The starting design is an antibody Fv modeled against a PqqD family protein from Bacillota.

Target: MAIPFIMMSLDKPRKLRFGMGAMVEFEQLTGIKLMELNDEMSMDVCSKLLWIMLKQEDKELTLEKTCELIDEYAESITEVITAITKAIEAAFQKETNHPNVKPLKK

Starting design: VH: EVQLQQSGAELVRPGSSVKISCKGSGYNFTVRLINWVKQRPGQGLEWIGQIFALLGFTNYNGKFKGKATLTADKSSSTAYMQLSSLTSEDSAVYFCASYSSAPGEPLDFWGQGTSVTVSS VL: DIVLTQSPASLTVSLGQRATISCRASESLLKFGDNWLHWYQQKPGQPPKLLIYRASNLASGIPARFSGSGSRTDFTLTINPVEADDVATYYCQQSDSDTLTFGGGTKLEIK

Predicted structure:
């Protein structure tokens, strides 16, 4: 099984992935240690998380372009944070006997 | 396995506040969305909101903004819901719930429920 | 918010018959090739129990006499044949938006 992903509608349907490689890349590129975050998520952290998750499927994507995608296509910041949250949750899940949310497309 | 254990029944007075808990085990609490659901006697299910402890993210049903406040304690793997300015309309069973193993969507694990009774 | 309207509000059937419960959504729940609608069974004094996820997928440990169908805005839960253990209230729930909503419920009784 490939690392699970979450779909999000931006300029087009986009995949968010946050496997180990993405987590390492996030920490290396941002200097932010995800598991040491305080209880308040900033827009800086939010935009960088989304950027890294999206670039797993779009290697040329920049942080600046990611912010433009949020501004133009996201219905709310809550939608963005919810998608990020679901992608993180999926990355830490262990396969079980319970049904999984199926990715829309591969 | 995921287990959600809720605090015991509450009998409270109108105008007061109550805080109920939902302790998770069998998973990494900080990276799991915890949802809260209200059910009045003989009535249906109403979603209150959700919390993601890692990011400090909360998302509320607009009907419950100002009524419910969701918090979490990462060190004890416990989510909390505080209900303020209690009235008889707040008398209900409150459930916490989460999904099992994949991102999103069905609420597959449920706590046993916490009964809150508001009486004068 | 996406409104889910269940019908009927209550349903009485004989053992061995088919029960059909409807859920209509105010907006299409079809996104990314899946319908984000789920069905739950709730017995008195118990939390809800997942029956069907994403419209038509049977949850683990649920008998095959439960099935789900439908797409976009119109969904159906079918219980066939109905058994005594099926006396409960049934709810649909959508997760297509970041605000979750439930249907009003359908109470199933055995004659």
């Amino acid at each position: 099984m490939a690392i699970p992903f979450i779909m999000m509608s931006l300029d087009k349907p986009r995949k968010l992935r946050f496997g180990m490689g993405a987590m390492v890349e996030f920490e290396q590129l941002t200097g932010i240690k995800l598991m040491e975050l305080n209880d308040e998520m900033s827009m800086d952290v939010c935009s960088k998380l989304l950027w890294i998750m999206l670039k797993q499927e779009d290697k040329e994507l920049t942080l600046e372009k990611t912010c433009e995608l949020i501004d133009e296509y996201a219905e709310s910041i809550t939608e963005v944070i919810t998608a990020i949250t679901k992608a993180i949750e999926a990355a830490f899940q262990k396969e079980t006997n319970h049904p999984n949310v199926k990715p829309l497309k591969k | 396995e995921v287990q959600l254990q809720q605090s015991g029944a509450e009998l409270v007075r109108p105008g007061s506040s109550v805080k109920i808990s939902c302790k998770g085990s069998g998973y990494n609490f900080t990276v799991r969305l915890i949802n809260w659901v209200k059910q009045r006697p003989g009535q249906g299910l109403e979603w209150i909101g959700q919390i993601f402890a890692l990011l400090g993210f909360t998302n509320y049903n607009g009907k419950f903004k100002g009524k419910a406040t969701l918090t979490a304690d990462k060190s004890s793997s416990t989510a909390y819901m505080q209900l303020s300015s209690l009235t008889s309309e707040d008398s209900a069973v409150y459930f916490c719930a989460s999904y099992s193993s994949a991102p999103g969507e069905p609420l597959d694990f449920w706590g046993q429920g916490t009964s809150v009774t508001v009486s004068s | 918010d996406i409104v889910l309207t269940q019908s009927p509000a209550s349903l009485t059937v004989s053992l061995g018959q088919r029960a059909t419960i409807s859920c209509r959504a105010s907006e299409s729940l079809l996104k990314f090739g899946d319908n984000w609608l789920h069905w739950y069974q709730q017995k008195p004094g118990q939390p809800p129990k997942l029956l069907i996820y994403r419209a038509s997928n049977l949850a683990s440990g649920i008998p095959a006499r439960f099935s789900g169908s439908g797409s976009r805005t119109d969904f159906t839960l079918t219980i066939n044949p109905v058994e005594a253990d099926d006396v409960a209230t049934y709810y649909c729930q959508q997760s297509d938006s970041d605000t979750l909503t439930f249907g009003g419920g359908t109470k199933l009784e055995i004659k």

No assay stands behind what follows: every structure and every effect on binding is a model's prediction. Numbering is sequential along each chain, not by an antibody scheme.

VH does most of the touching. Its Phe52 and Phe57 lie along the target helix around Thr85, while Leu54 and Leu55 reach the neighboring target loop. VH Arg32 and Glu105 form salt bridges with target Glu89 and Lys86, and VL Phe32 rests on the target's N-terminal strands. This design is the current lead as we begin.

## Variant 1: VH 57 and 101

VH phenylalanine 57 goes to glycine and serine 101 to lysine. The ring covers target Thr78, Ile81 and Thr82, and the serine hydrogen-bonds to target Thr96. This variant is expected to bind far more weakly than the current lead. The model cannot place it reliably. Glycine strips away a broad nonpolar surface, though the long, charged lysine may also contribute.

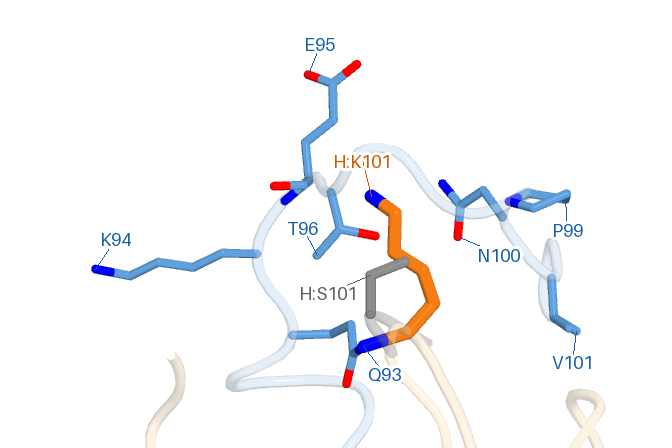
VH serine 101 to lysine near target Thr96 and Val101, with the old side chain gray, the new one orange and target residues blue. These views use one predicted model apiece and draw its polar contacts as dashes; only those that persist from model to model count as bonds in the text.

## Variant 2: VL 53 and 98

VL tyrosine 53, against target Pro99, becomes leucine, and VL aspartate 98, against target Thr82, becomes asparagine. The modeled complex suggests essentially unchanged binding, and the lead stays. Leu53 now meets target Asn100 and Asn98 meets target Glu79. A hydrogen bond to target Asn100 passes from VL Arg54 to VL Ser60, so this region seems able to trade contacts.

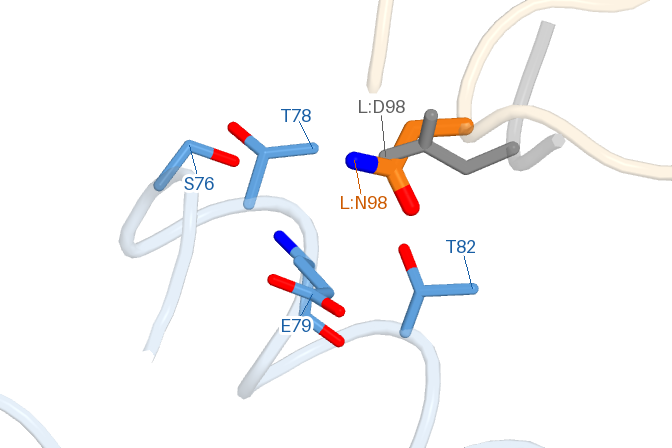
VL aspartate 98 to asparagine, with target Glu79 and Thr82.

## Variant 3: VH 52 and 59

VH phenylalanine 52, seated on target Thr85 and Ile88, becomes isoleucine. VH asparagine 59, touching target Thr78, becomes methionine. The short version: likely much worse binding. No trustworthy complex emerges. A branched side chain may cover the helix less well than a flat ring, but methionine's share is unknown.

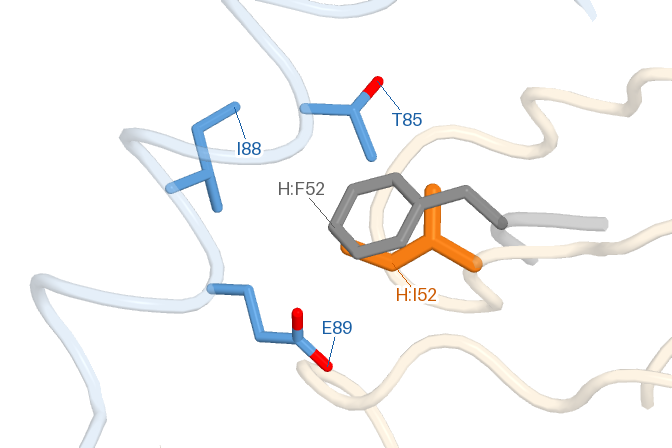
VH phenylalanine 52 to isoleucine, with target Thr85, Ile88 and Glu89.

## Variant 4: VH 28 and 52

VH asparagine 28, which grazes target Phe92, becomes tyrosine, as does VH phenylalanine 52 on the helix. The complex is predicted to hold far less tightly than the current lead's. Its geometry is uncertain. Tyrosine keeps the ring at 52, so either its hydroxyl suits that site poorly or the bulk at 28 interferes.

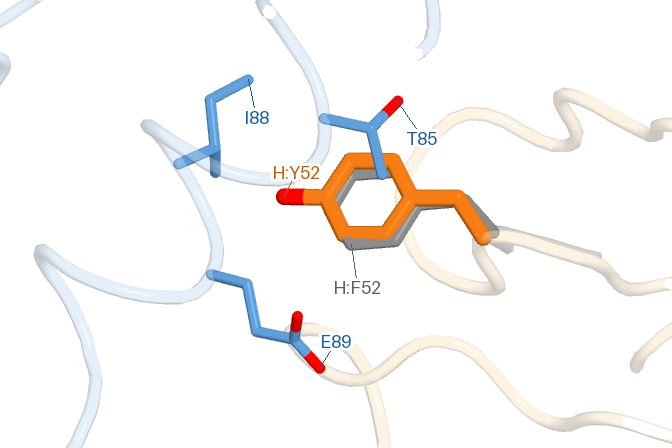
VH phenylalanine 52 to tyrosine, laid onto the earlier design's pose, with target Thr85 and Ile88.

## Variant 5: VH 52, 54 and 55

VH phenylalanine 52 and leucine 54 each go to arginine, and leucine 55 to isoleucine. Leu54 contacts target Leu34 and Met35. Leu55 touches target Met41 and Ile88 and hydrogen-bonds to Met41, backbone to backbone. The predicted grip is much looser. The variant finds no dependable position, plausibly because charged groups are costly to bury against a greasy patch.

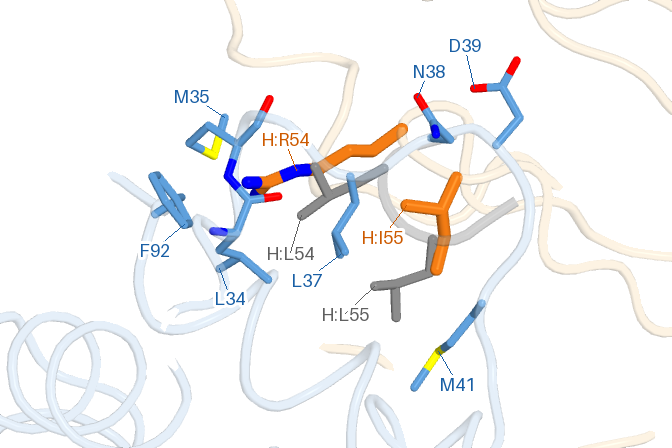
VH leucine 54 to arginine and leucine 55 to isoleucine, laid onto the earlier design's pose, with target Leu34, Met35 and Met41.

## Variant 6: VH 56 and 103

VH glycine 56, brushing target Asp39, becomes serine. VH proline 103, against target Ile6, Lys86 and Ala90, becomes valine. This variant is predicted to bind more strongly, and it becomes the current lead. Ser56 reaches target Glu40, while Val103 keeps only Ile6. Serine adds surface and valine may relax the loop, but neither is tested alone.

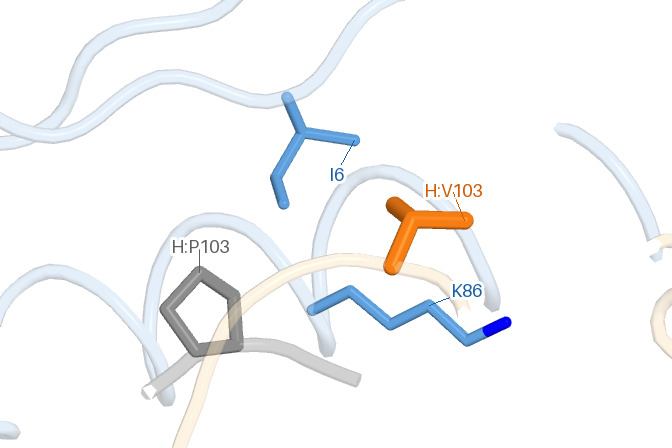
VH proline 103 to valine, the old binder laid onto the new pose, with target Ile6 and Lys86.

## Variant 7: VH 29 and 101

VH phenylalanine 29, with no lasting target contact, becomes isoleucine. VH serine 101, now beside target Val101, becomes aspartate. The model suggests tighter binding, and both replacements carry forward. Ile29 stays off the target, Asp101 keeps the same neighbor, and VH Arg32 picks up target Gln93. These small changes leave the gain largely unexplained.

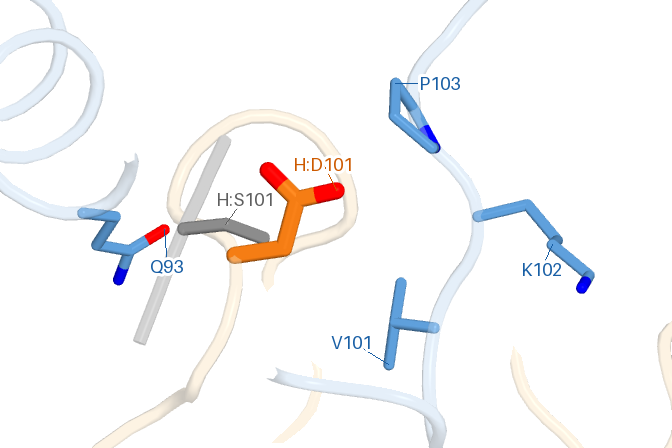
VH serine 101 to aspartate, with target Gln93 and Val101.

## Variant 8: VH 57 and VL 32

VH phenylalanine 57, on the target helix, becomes tyrosine. VL phenylalanine 32, covering target Met7, Met8 and Pro13, becomes serine. In short, binding is likely far worse. The model settles on no convincing arrangement. Both replacements bring hydroxyls to largely nonpolar surfaces, and either could be responsible.

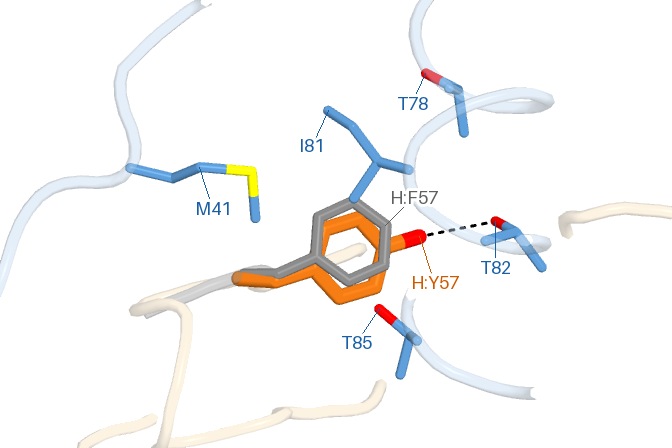
VH phenylalanine 57 to tyrosine, with target Thr78, Ile81 and Thr82.

## Variant 9: VH 54 and 59

VH leucine 54, against target Leu34 and Met35, becomes valine. VH asparagine 59, now just skimming target Thr78, becomes aspartate. The complex is expected to hold less tightly than the current lead's. Val54 keeps its partners and Asp59 leans on Thr78, but VH Ser100 loses a backbone hydrogen bond to target Gln93. The shorter valine or the added charge may subtly disturb the fit.

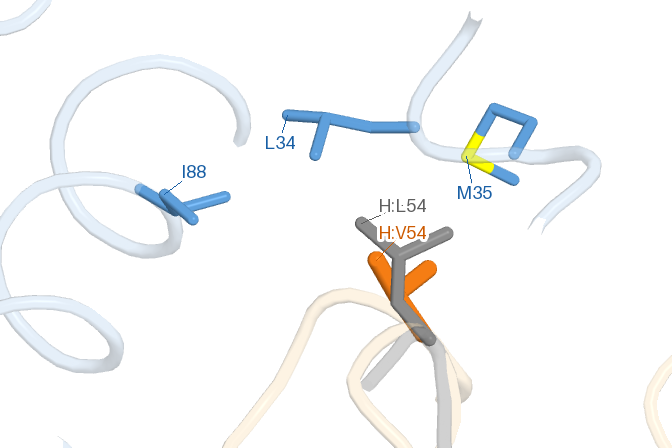
VH leucine 54 to valine, with target Leu34, Met35 and Ile88.

## Variant 10: VH 100 and VL 32

VH serine 100, which touches target His98 and bonds through its backbone to target Gln93, becomes arginine. VL phenylalanine 32, on the target strands, again becomes serine. The computed grip is far looser. Arg100 preserves the serine's contacts, but Ser32 abandons the strands for target Lys106. That points toward the missing ring, without clearing the arginine.

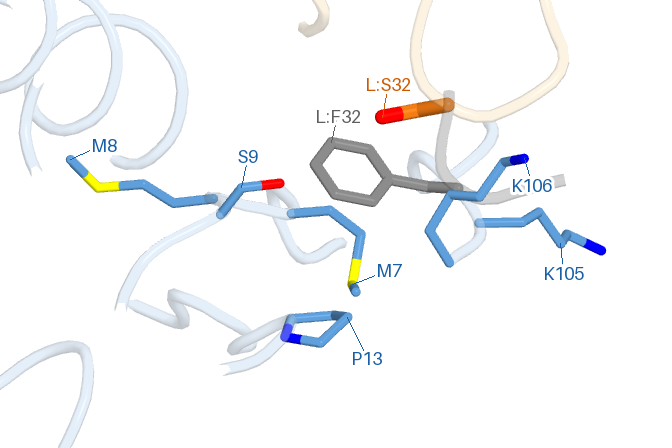
VL phenylalanine 32 to serine, with target Met7, Met8, Pro13 and Lys106.

## Variant 11: VH 32 and VL 98

VH arginine 32, against target Gln93, becomes proline, and VL aspartate 98, against target Thr82, becomes asparagine. Binding is expected to be much weaker. The placement is too uncertain to read contacts from. Asn98 was tolerated in variant 2, so suspicion falls on proline, which restricts the backbone and may distort CDR-H1.

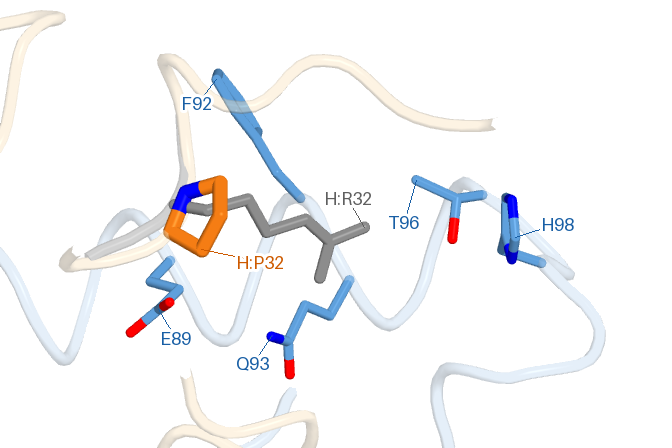
VH arginine 32 to proline, with target Glu89, Phe92 and Gln93.

## Variant 12: VL 32 and 53

VL phenylalanine 32, over the target strands, becomes isoleucine. VL tyrosine 53, now touching target Val101 and hydrogen-bonding to the backbone of target Lys102, becomes methionine. The modeled complex suggests looser binding. Ile32 retains target Met7, Met8 and Pro13, while Met53 disengages. The lost tyrosine contacts may matter, although leucine was tolerated there in an earlier lead, so thinner coverage by isoleucine is also plausible.

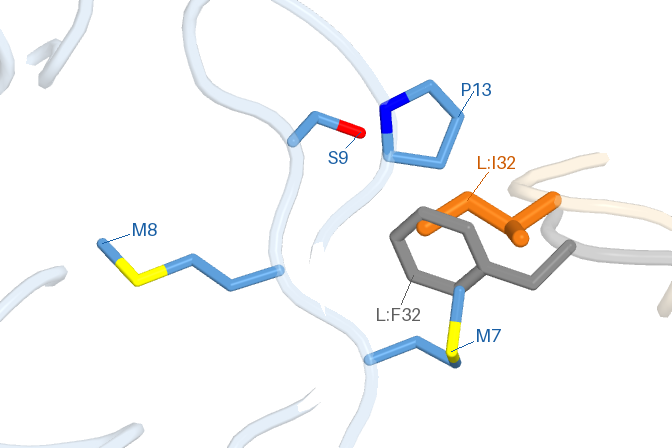
VL phenylalanine 32 to isoleucine, with target Met7, Met8 and Pro13.

## Variant 13: VH 33 and 104

VH leucine 33, whose backbone bonds to target Glu89, becomes glutamine. VH glycine 104, faintly touching target Val101, becomes glutamate. The short version: likely better binding, and a new lead. Gln33 keeps the backbone bond and adds a hydrogen bond to target Thr85. Glu104 lies against target Val101 and Leu104, bonding to the latter's backbone. Both appear to supply polar partners that the old residues could not.

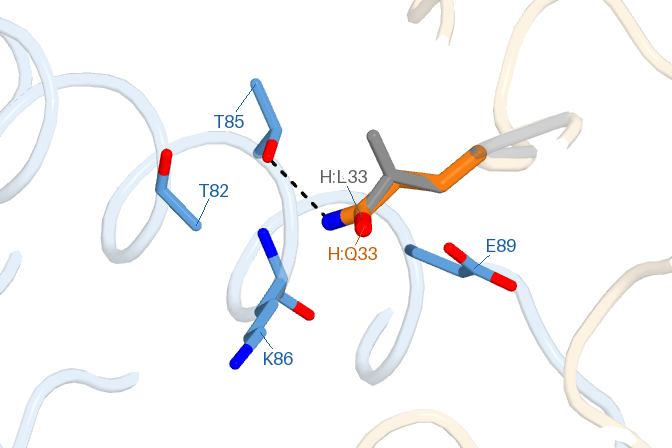
VH leucine 33 to glutamine, with target Thr85 and Glu89.

## Variant 14: VH 55 and 101

VH leucine 55, nestled among target Met41, Leu49 and Ile88, becomes tyrosine. VH aspartate 101, now hydrogen-bonded to target Gln93, becomes histidine. The complex is predicted to hold far less tightly. His101 still bonds to Gln93, but Tyr55 loses Leu49 and the backbone bond to Met41, and the Fv shifts. The ring is probably too large for this pocket, though histidine may contribute.

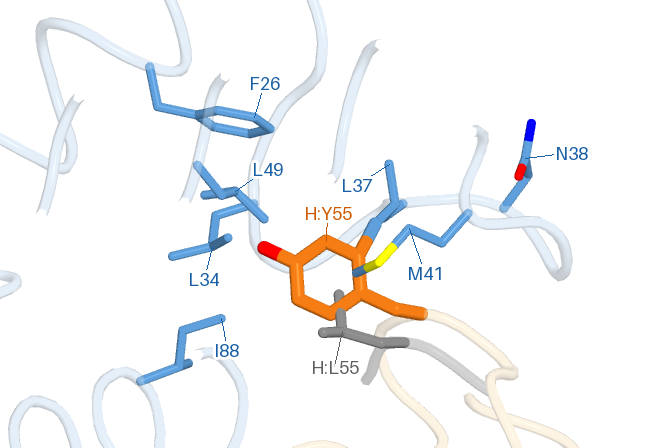
VH leucine 55 to tyrosine, with target Leu37, Met41, Leu49 and Ile88.

## Variant 15: VH 27, 99 and 109

VH tyrosine 27 goes to arginine, tyrosine 99 to phenylalanine and phenylalanine 109 to tyrosine. Tyr27 makes no consistent contact, Tyr99 grazes target Lys86 and Glu89, and Phe109 brushes target His98. The predicted grip is tighter, so all three are kept. Arg27 hydrogen-bonds to target Asn97, while Phe99 and Tyr109 contact little or nothing. VH Phe57 covers more of the helix, although VH Gln33 loses its bond to Thr85. Arginine's reach may help, but the credit cannot be divided.

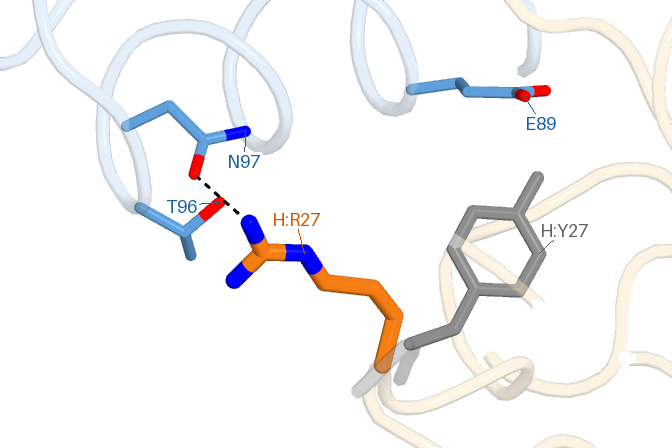
VH tyrosine 27 to arginine, with target Thr96 and Asn97.

## What the target asks of a binder

The best design is variant 15, which also carries the replacements from variants 6, 7 and 13, all in VH. It is predicted to bind far better than the start, with a confidently modeled interface.

Final design: VH: EVQLQQSGAELVRPGSSVKISCKGSGRNITVRQINWVKQRPGQGLEWIGQIFALLSFTNYNGKFKGKATLTADKSSSTAYMQLSSLTSEDSAVYFCASFSDAVEEPLDYWGQGTSVTVSS VL: DIVLTQSPASLTVSLGQRATISCRASESLLKFGDNWLHWYQQKPGQPPKLLIYRASNLASGIPARFSGSGSRTDFTLTINPVEADDVATYYCQQSDSDTLTFGGGTKLEIK

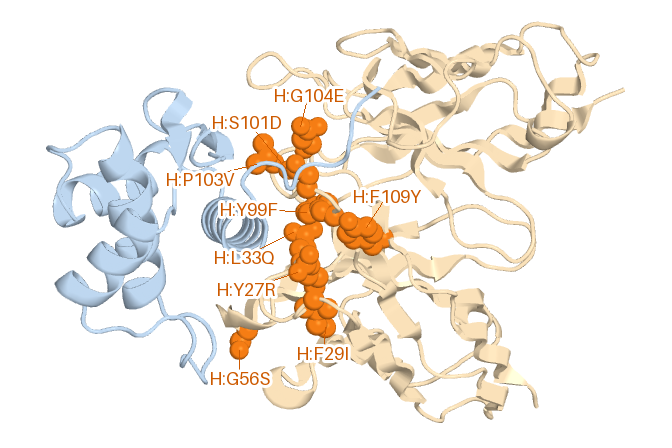
The whole final complex, target pale blue and binder pale orange, with side chains that differ from the start as orange spheres.

The predictions favor keeping the nonpolar core: VH Phe52 and Phe57 on the target helix, VH Leu54 against target Leu34 and Met35, VH Leu55 in the pocket by target Met41, and VL Phe32 on the strands. Every variant altering one of these fares worse, although always with other replacements alongside.

Around that core they favor polar side chains with partners in reach: VH Arg27 for target Asn97, VH Asp101 for target Gln93 and VH Glu105 for target Lys86. Small residues also fit, with VH Ser56 by target Glu40 and VH Val103 by target Ile6. The predictions argue against shrinking the core side chains, adding charge or hydroxyls among them, crowding VH 55 or placing proline at VH 32.